# Nanobody variants against the Rsc1 bromodomain

The starting design was a nanobody set against a helical surface and adjoining loop of the bromodomain of Rsc1, a chromatin structure-remodeling complex subunit from Schizosaccharomyces pombe. All structures and binding outcomes described here were computed by prediction, not measured.

Target sequence: KPLSSLEARAKVIMRQVRRYRDGSGRQLFAPFERLPDPRMFPEYYQAIEQPMALEVIQKKLSKHRYETIEQFVDDFNLMFDNAKSFNDPSSQVYRDADFLKNYLADVLRLE

Starting nanobody: EVQLVESGGGVVQPGRSLRLSCAASGFTFDGSEMHWVRQAPGKGLEWIGYILVLGNTSYNPSLKSLVTISRDDSTNTLYLQMNSLRAEDTAIYYCAKQYEDSDREPPSGDFDYWGKGTLVTVSS

Here is the predicted structure of the unmutated complex.
């Protein structure tokens, strides 16, 4: 099944970041799959101007909403930056977001 | 067309090591994650592990101490190093790849491309 050049590249990038596992086998990306439940975490939506998660990125990709790879990468970075803004720097989620942001940058340099 | 050709199998004694190779062509190898799977006689597929484009690996926990996956992007070659082989490691070993848009997570055995395999027989 052929994808557009942009969509094919985006899916490869997304899979690399999504599947990264540390030495213990923990998938760092797991908290970023879905947006927080607004009923459980209303304060998140009060604090975060532009919520973003993989489910949103995947929907935008399937609807051909990205015109450039930079727009796709911006949403990925927004997702990680939101986590770093909302969570305490000592938290695992913050540390994982920071790591994955750098990992994304490394994946992008292969192109 | 995607082609994956495994080699390096054969008969080896228990306790020995063996390195398998997978020659890849027909796709951008250095932009693709790659997997190893095996199938013992009369059994289903068993996922061994994967290697991502930057070299990050993850392994089936039951095999983690026995295997190492590596890649050489300059020669489009995937490797599986196996150590301290046991009789239960007798199997056909395959390298495998998913479509670019696959969402399936290991240890799922649903791969879109894989080779004919290479037989490893561990026998005294």

Residues are numbered sequentially along each chain, not by an antibody scheme. The binder's Glu33 formed salt bridges with target Arg15 and Arg19, and CDR3 added further polar contacts to both. In CDR2, Leu52, Val53 and Leu54 covered a target surface running from Gln16 to Tyr103, Val107 and Leu110. Each variant was built on and compared with the incumbent, the best design up to that point.

## 1. E33W and Q98Y

Glu33 in CDR1 paired with target Arg15 and Arg19, while Gln98 in CDR3 hydrogen-bonded to Arg19. Making both aromatic was predicted to impair binding. The variant could not be placed reliably, perhaps because bulky rings had displaced the arginines' polar partners.

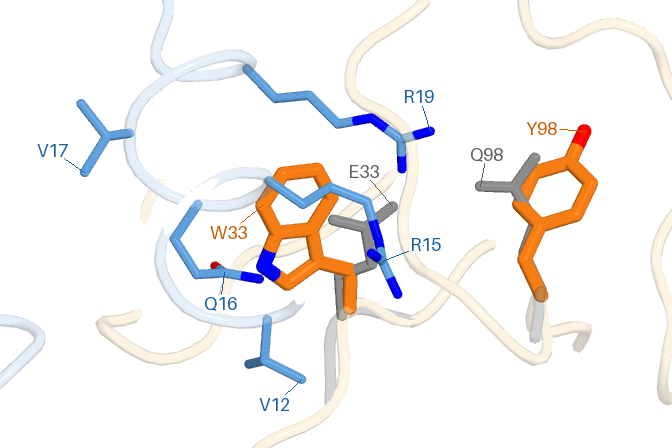
E33W and Q98Y overlaid on the incumbent's pose, with old side chains gray, new ones orange and target residues, including Arg15 and Arg19, blue. The close-ups each come from a single predicted structure, whose polar contacts are dashed; some don't hold up in repeat predictions, and the text doesn't count them.

## 2. D101P

Asp101 in CDR3 rested against target Leu3. The predicted effect of proline here was negative, and the binding geometry became uncertain. Proline restricts the backbone and may have distorted the loop.

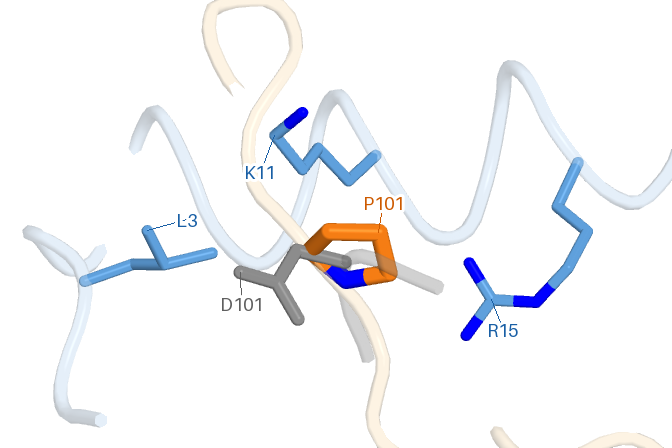
D101P overlaid on the incumbent's pose near target Leu3, Lys11 and Arg15.

## 3. L52Q and D103Q

Leu52 in CDR2 lay against target Gln16 and Arg19, and Asp103 in CDR3 grazed Arg18 and Arg19. Glutamine at both sites was predicted to impair binding. No dependable pose emerged; losing either nonpolar surface or a charge near the arginines could have been responsible.

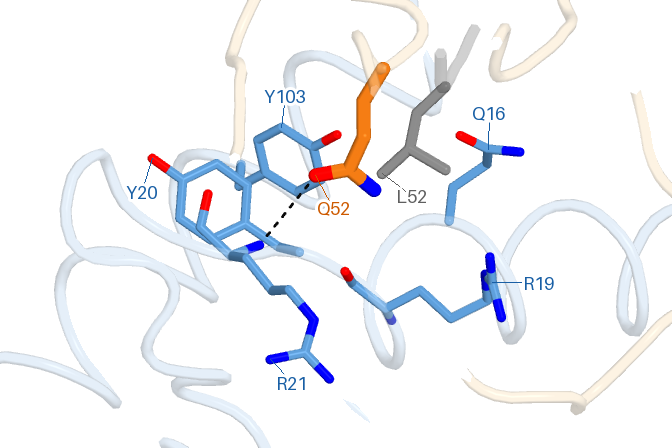
L52Q beside target Gln16, Arg19 and Tyr20.

## 4. L52V and Y99A

These swaps shortened Leu52, next to target Gln16 and Arg19, and CDR3's Tyr99, whose backbone bonded to Arg15. Their predicted effect was negative. Placement was uncertain, though valine may have lacked leucine's reach.

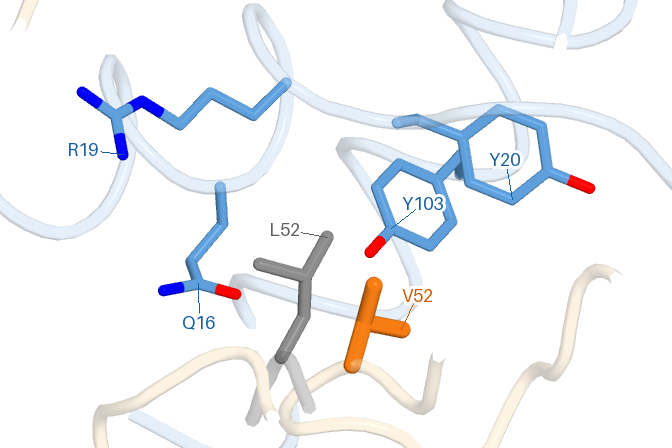
L52V beside target Gln16, Arg19 and Tyr103.

## 5. S58Y and S102G

Ser58 in CDR2 brushed target Arg21, and Ser102 in CDR3 lightly contacted Arg15 and Arg19. Together the swaps were predicted to impair binding, leaving the interface unresolved. Crowding by tyrosine and loosening of the loop by glycine were both plausible causes.

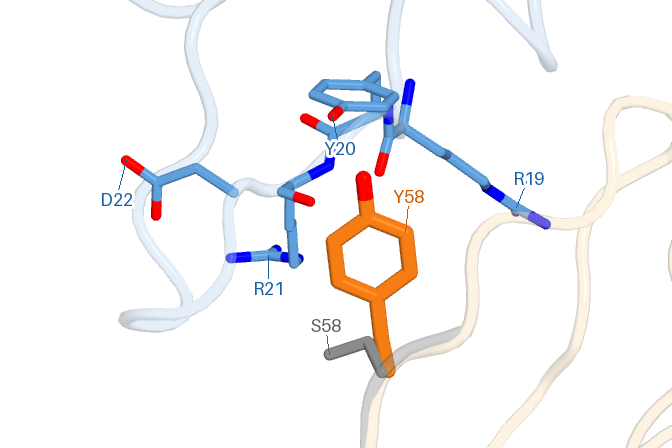
S58Y overlaid on the incumbent's pose near target Tyr20, Arg21 and Asp22.

## 6. Y50W and L54F

Within CDR2, Tyr50 hydrogen-bonded to the backbone of target Arg19, and Leu54 nestled among Tyr103, Asp106, Val107 and Leu110. Enlarging both had a negative predicted effect, so the starting design remained the incumbent. The pose was unreliable, possibly because tryptophan lacks tyrosine's hydroxyl or phenylalanine fitted the patch poorly.

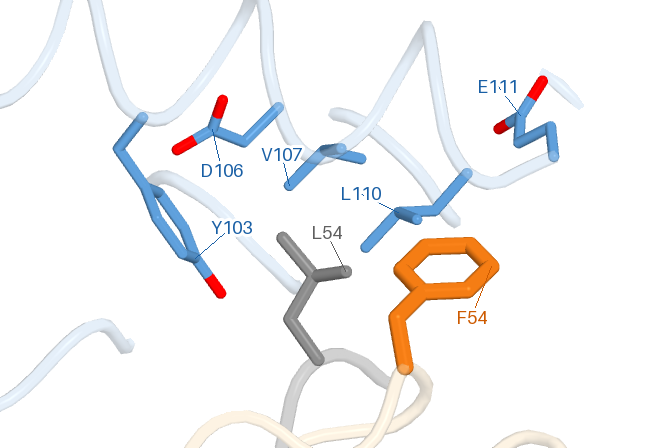
L54F among target Tyr103, Asp106, Val107 and Leu110.

## 7. D30R and E100D

Asp30 in CDR1 had no consistent target contact, while the backbone of Glu100 in CDR3 bonded to target Arg15. This pair was predicted to improve binding, and both swaps were carried forward. Asp100 kept the backbone bond and now leaned against target Val12, whereas Arg30 found no steady partner. The shorter acid may have seated the loop better, but its contribution was not isolated.

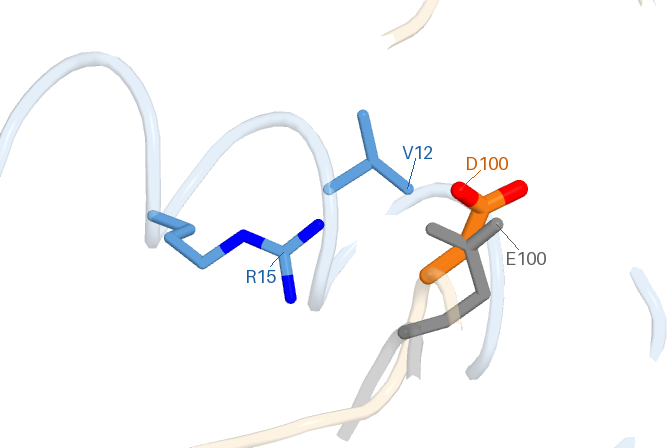
E100D beside target Val12 and Arg15.

## 8. N56Y and S102Q

Asn56 in CDR2 touched target Tyr20 and hydrogen-bonded to the backbone of Arg21. In the incumbent, Ser102 bonded through its own backbone to target Arg15. The predicted effect of replacing both was strongly negative. No trustworthy pose resulted, suggesting that at least one site could not accommodate the added bulk.

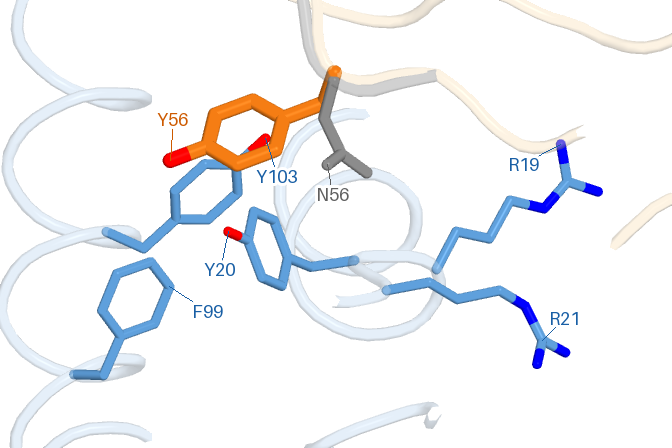
N56Y overlaid on the incumbent's pose near target Tyr20, Arg21 and Tyr103.

## 9. G31L

Gly31 in CDR1 made only glancing contact with target Val12. Leucine was predicted to improve binding greatly, and this variant became the incumbent. The new side chain reached target Leu110 and Glu111. As the only swap, it accounted for the gain, probably by burying nonpolar surface that glycine left exposed.

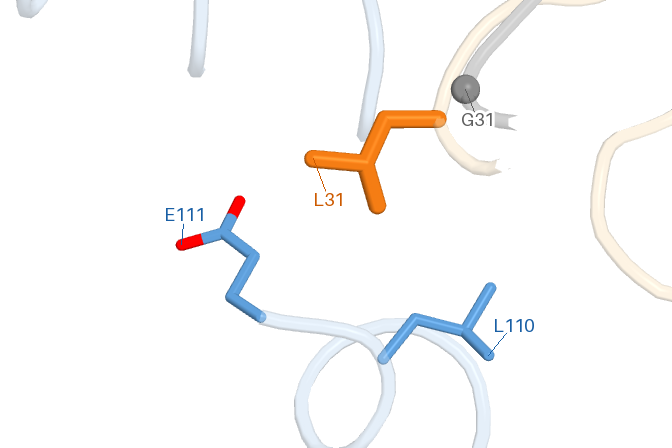
G31L beside target Leu110 and Glu111.

## 10. V53D and P106R

Val53 in CDR2 made a backbone bond to target Gln16 and sat against Gln16, Val107 and Leu110; Pro106 in CDR3 skimmed Arg19. Charging both positions was predicted to impair binding severely, and the complex was poorly defined. Aspartate is costly to bury in a nonpolar patch, and the new arginine may have been repelled by target Arg19.

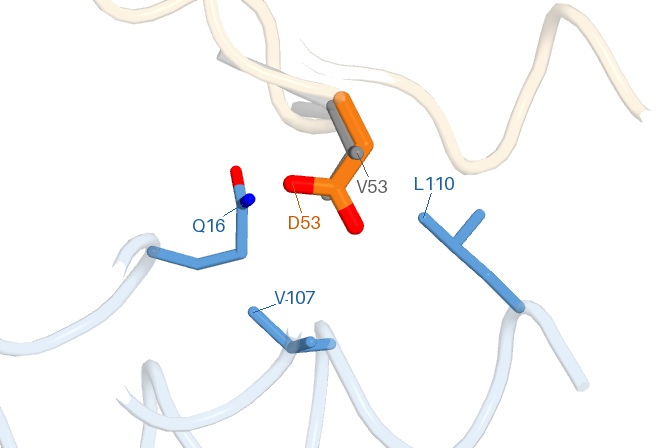
V53D overlaid on the incumbent's pose near target Gln16, Val107 and Leu110.

## 11. D100I and E105D

In CDR3, Asp100 contacted target Val12 and Arg15, while Glu105 formed salt bridges with Arg18 and Arg19. Predicted binding was essentially unchanged by the swaps, so the incumbent stayed.

Ile100 retained the old contacts and also reached target Lys11. Asp105 rested on target Arg19 but paired with Arg21. The salt bridge to target Lys11 passed from binder Asp103 to Asp101, and Asp103 turned to target Arg18. Gains and losses appeared to cancel.

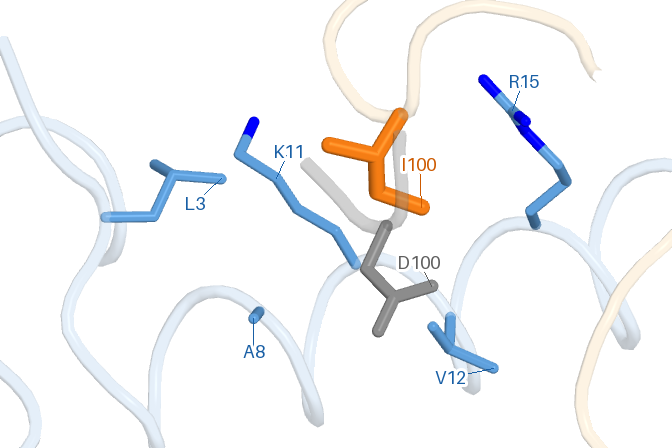
D100I beside target Lys11, Val12 and Arg15.

## 12. E33I and D101N

Glu33 bridged target Arg15 and Arg19 and hydrogen-bonded to Gln16. Binder Asp101 touched target Leu3 and Ala8, with a backbone bond to Lys11. Removing both acids had a large negative predicted effect, with no reliable placement. Lost charge complementarity was a likely cause, since neither replacement can form a salt bridge.

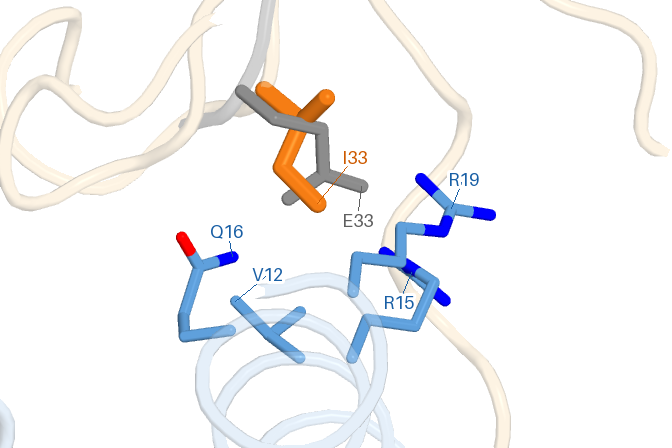
E33I overlaid on the incumbent's pose near target Arg15, Gln16 and Arg19.

## 13. L52I and V53I

Leu52 adjoined target Gln16 and Arg19, and its neighbor Val53 met Gln16, Val107 and Leu110. Isoleucine at both positions was predicted to impair binding sharply. Ile52 traded target Gln16 for Tyr20, while Ile53 lost Leu110 and gained a backbone bond to Tyr103. Despite other new contacts, the hydrogen bonds from binder Glu33 to target Gln16 and from binder Gln98 to target Arg19 disappeared. The altered side-chain shapes may have shifted the nanobody's seating.

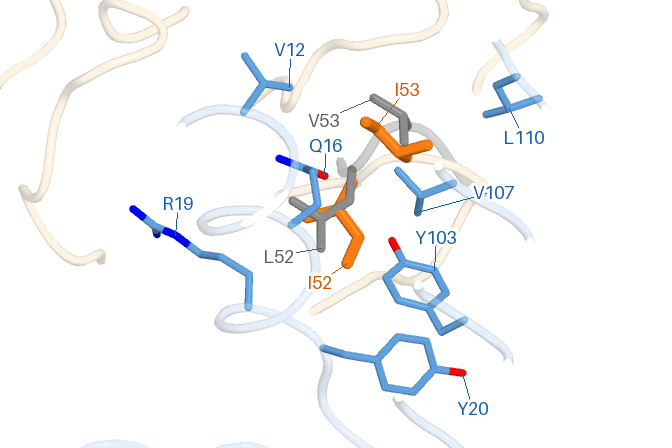
L52I and V53I near target Gln16, Arg19, Tyr20 and Val107.

## 14. L52I and R104G

Leu52 lay along target Gln16 and Arg19, and Arg104 in CDR3 bonded to Arg19 through its backbone. The predicted effect of this pair was strongly negative. Both replacements preserved those contacts, so the edited sites did not explain the result. Among the gains and losses elsewhere, binder Glu33 lost its bond to target Gln16 and binder Leu54 withdrew from target Val107, hinting at an indirect effect.

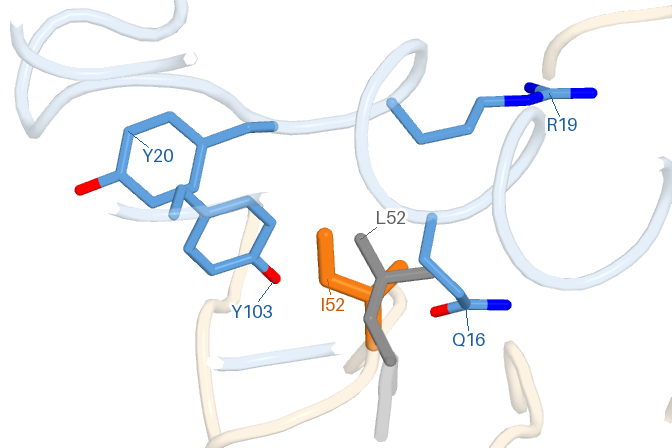
L52I beside target Gln16, Arg19 and Tyr20.

## 15. V53L and N56Q

Val53 contacted target Gln16, Val107 and Leu110, while Asn56, further along CDR2, engaged Tyr20 and Arg21. Adding a carbon to each was predicted to impair binding substantially. Gln56 kept the same partners, but Leu53 lost target Val107, and binder Asp100 and Asp101 lost contacts with target Val12 and Lys11. The longer side chains may have nudged the binder out of register.

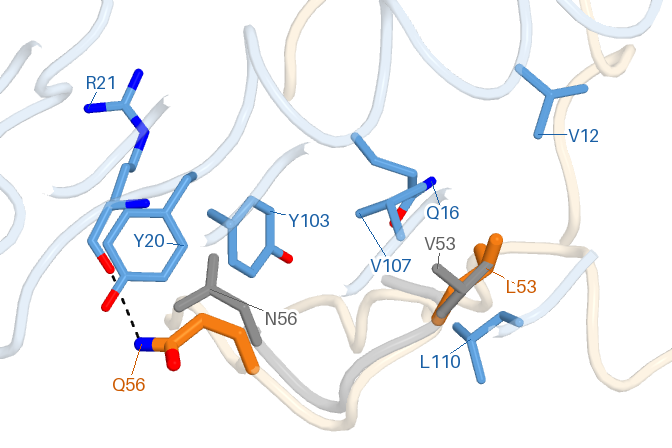
V53L and N56Q near target Gln16, Tyr20, Arg21 and Leu110.

## 16. S58N and Y99D

Ser58 in CDR2 and Tyr99 in CDR3 only grazed target Arg21 and Arg15, respectively. The predicted effect of the swaps was positive, and both entered the incumbent. Asn58 settled against target Arg21, while Asp99 stayed marginal. Binder Gln98 gained contact with target Arg15, and binder Asp101 left target Leu3. Closer packing or extra negative charge near the arginines could have helped.

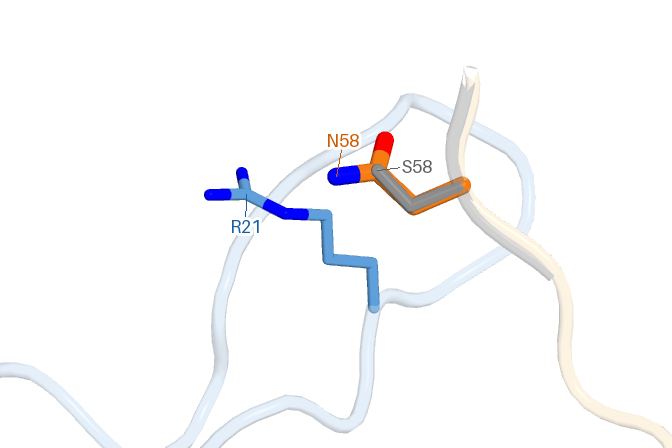
S58N beside target Arg21.

## 17. L52I and V53Y

Binder Leu52 and Val53 both lay against target Gln16, also reaching Arg19 and Leu110, respectively. Replacing them was predicted to impair binding heavily, and the incumbent was retained. The variant had no well-defined pose. Tyrosine may have been too large, although L52I had also featured in other strongly negative variants.

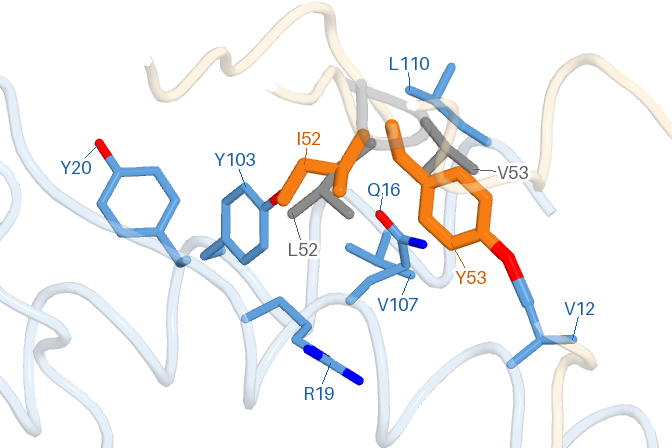
L52I and V53Y near target Gln16, Arg19, Val107 and Leu110.

## The best design and what the target favored

Variant 16 ranked best overall. Its accumulated swaps, D30R, G31L, S58N, Y99D and E100D, were predicted to improve binding greatly over the start. Its interface was modelled with confidence, and Arg30 now hydrogen-bonded to the backbone of target Leu110.

Final nanobody: EVQLVESGGGVVQPGRSLRLSCAASGFTFRLSEMHWVRQAPGKGLEWIGYILVLGNTNYNPSLKSLVTISRDDSTNTLYLQMNSLRAEDTAIYYCAKQDDDSDREPPSGDFDYWGKGTLVTVSS

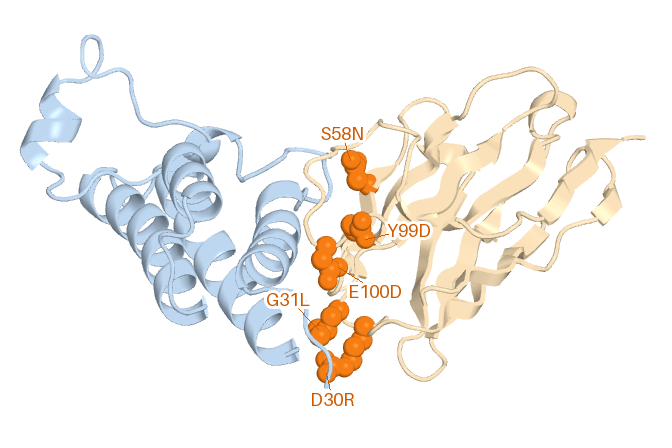
The whole final complex, with the target pale blue, the binder pale orange and side chains that differ from the start as orange spheres.

The predictions favored acidic and polar partners for the target's basic helix. Binder Glu33, Asp103 and Glu105 supplied salt bridges across target Lys11, Arg15, Arg18 and Arg19, supported by Tyr50, Gln98 and the CDR3 backbone. Positions 100 and 105 tolerated a joint change, and asparagines at 56 and 58 suited the target loop at Tyr20 and Arg21.

Over the surface from target Gln16 to Leu110, the predictions favored aliphatic side chains of particular shapes: Leu31, Leu52, Val53 and Leu54. Leu31 gave the clearest gain, whereas every variant altering positions 52 to 54 fared worse, even with conservative swaps.

The predictions disfavored proline at binder position 101. With less certainty, because the swaps came in pairs, they also argued against removing the acid at 33, introducing charge at 53, or adding aromatic bulk to CDR2.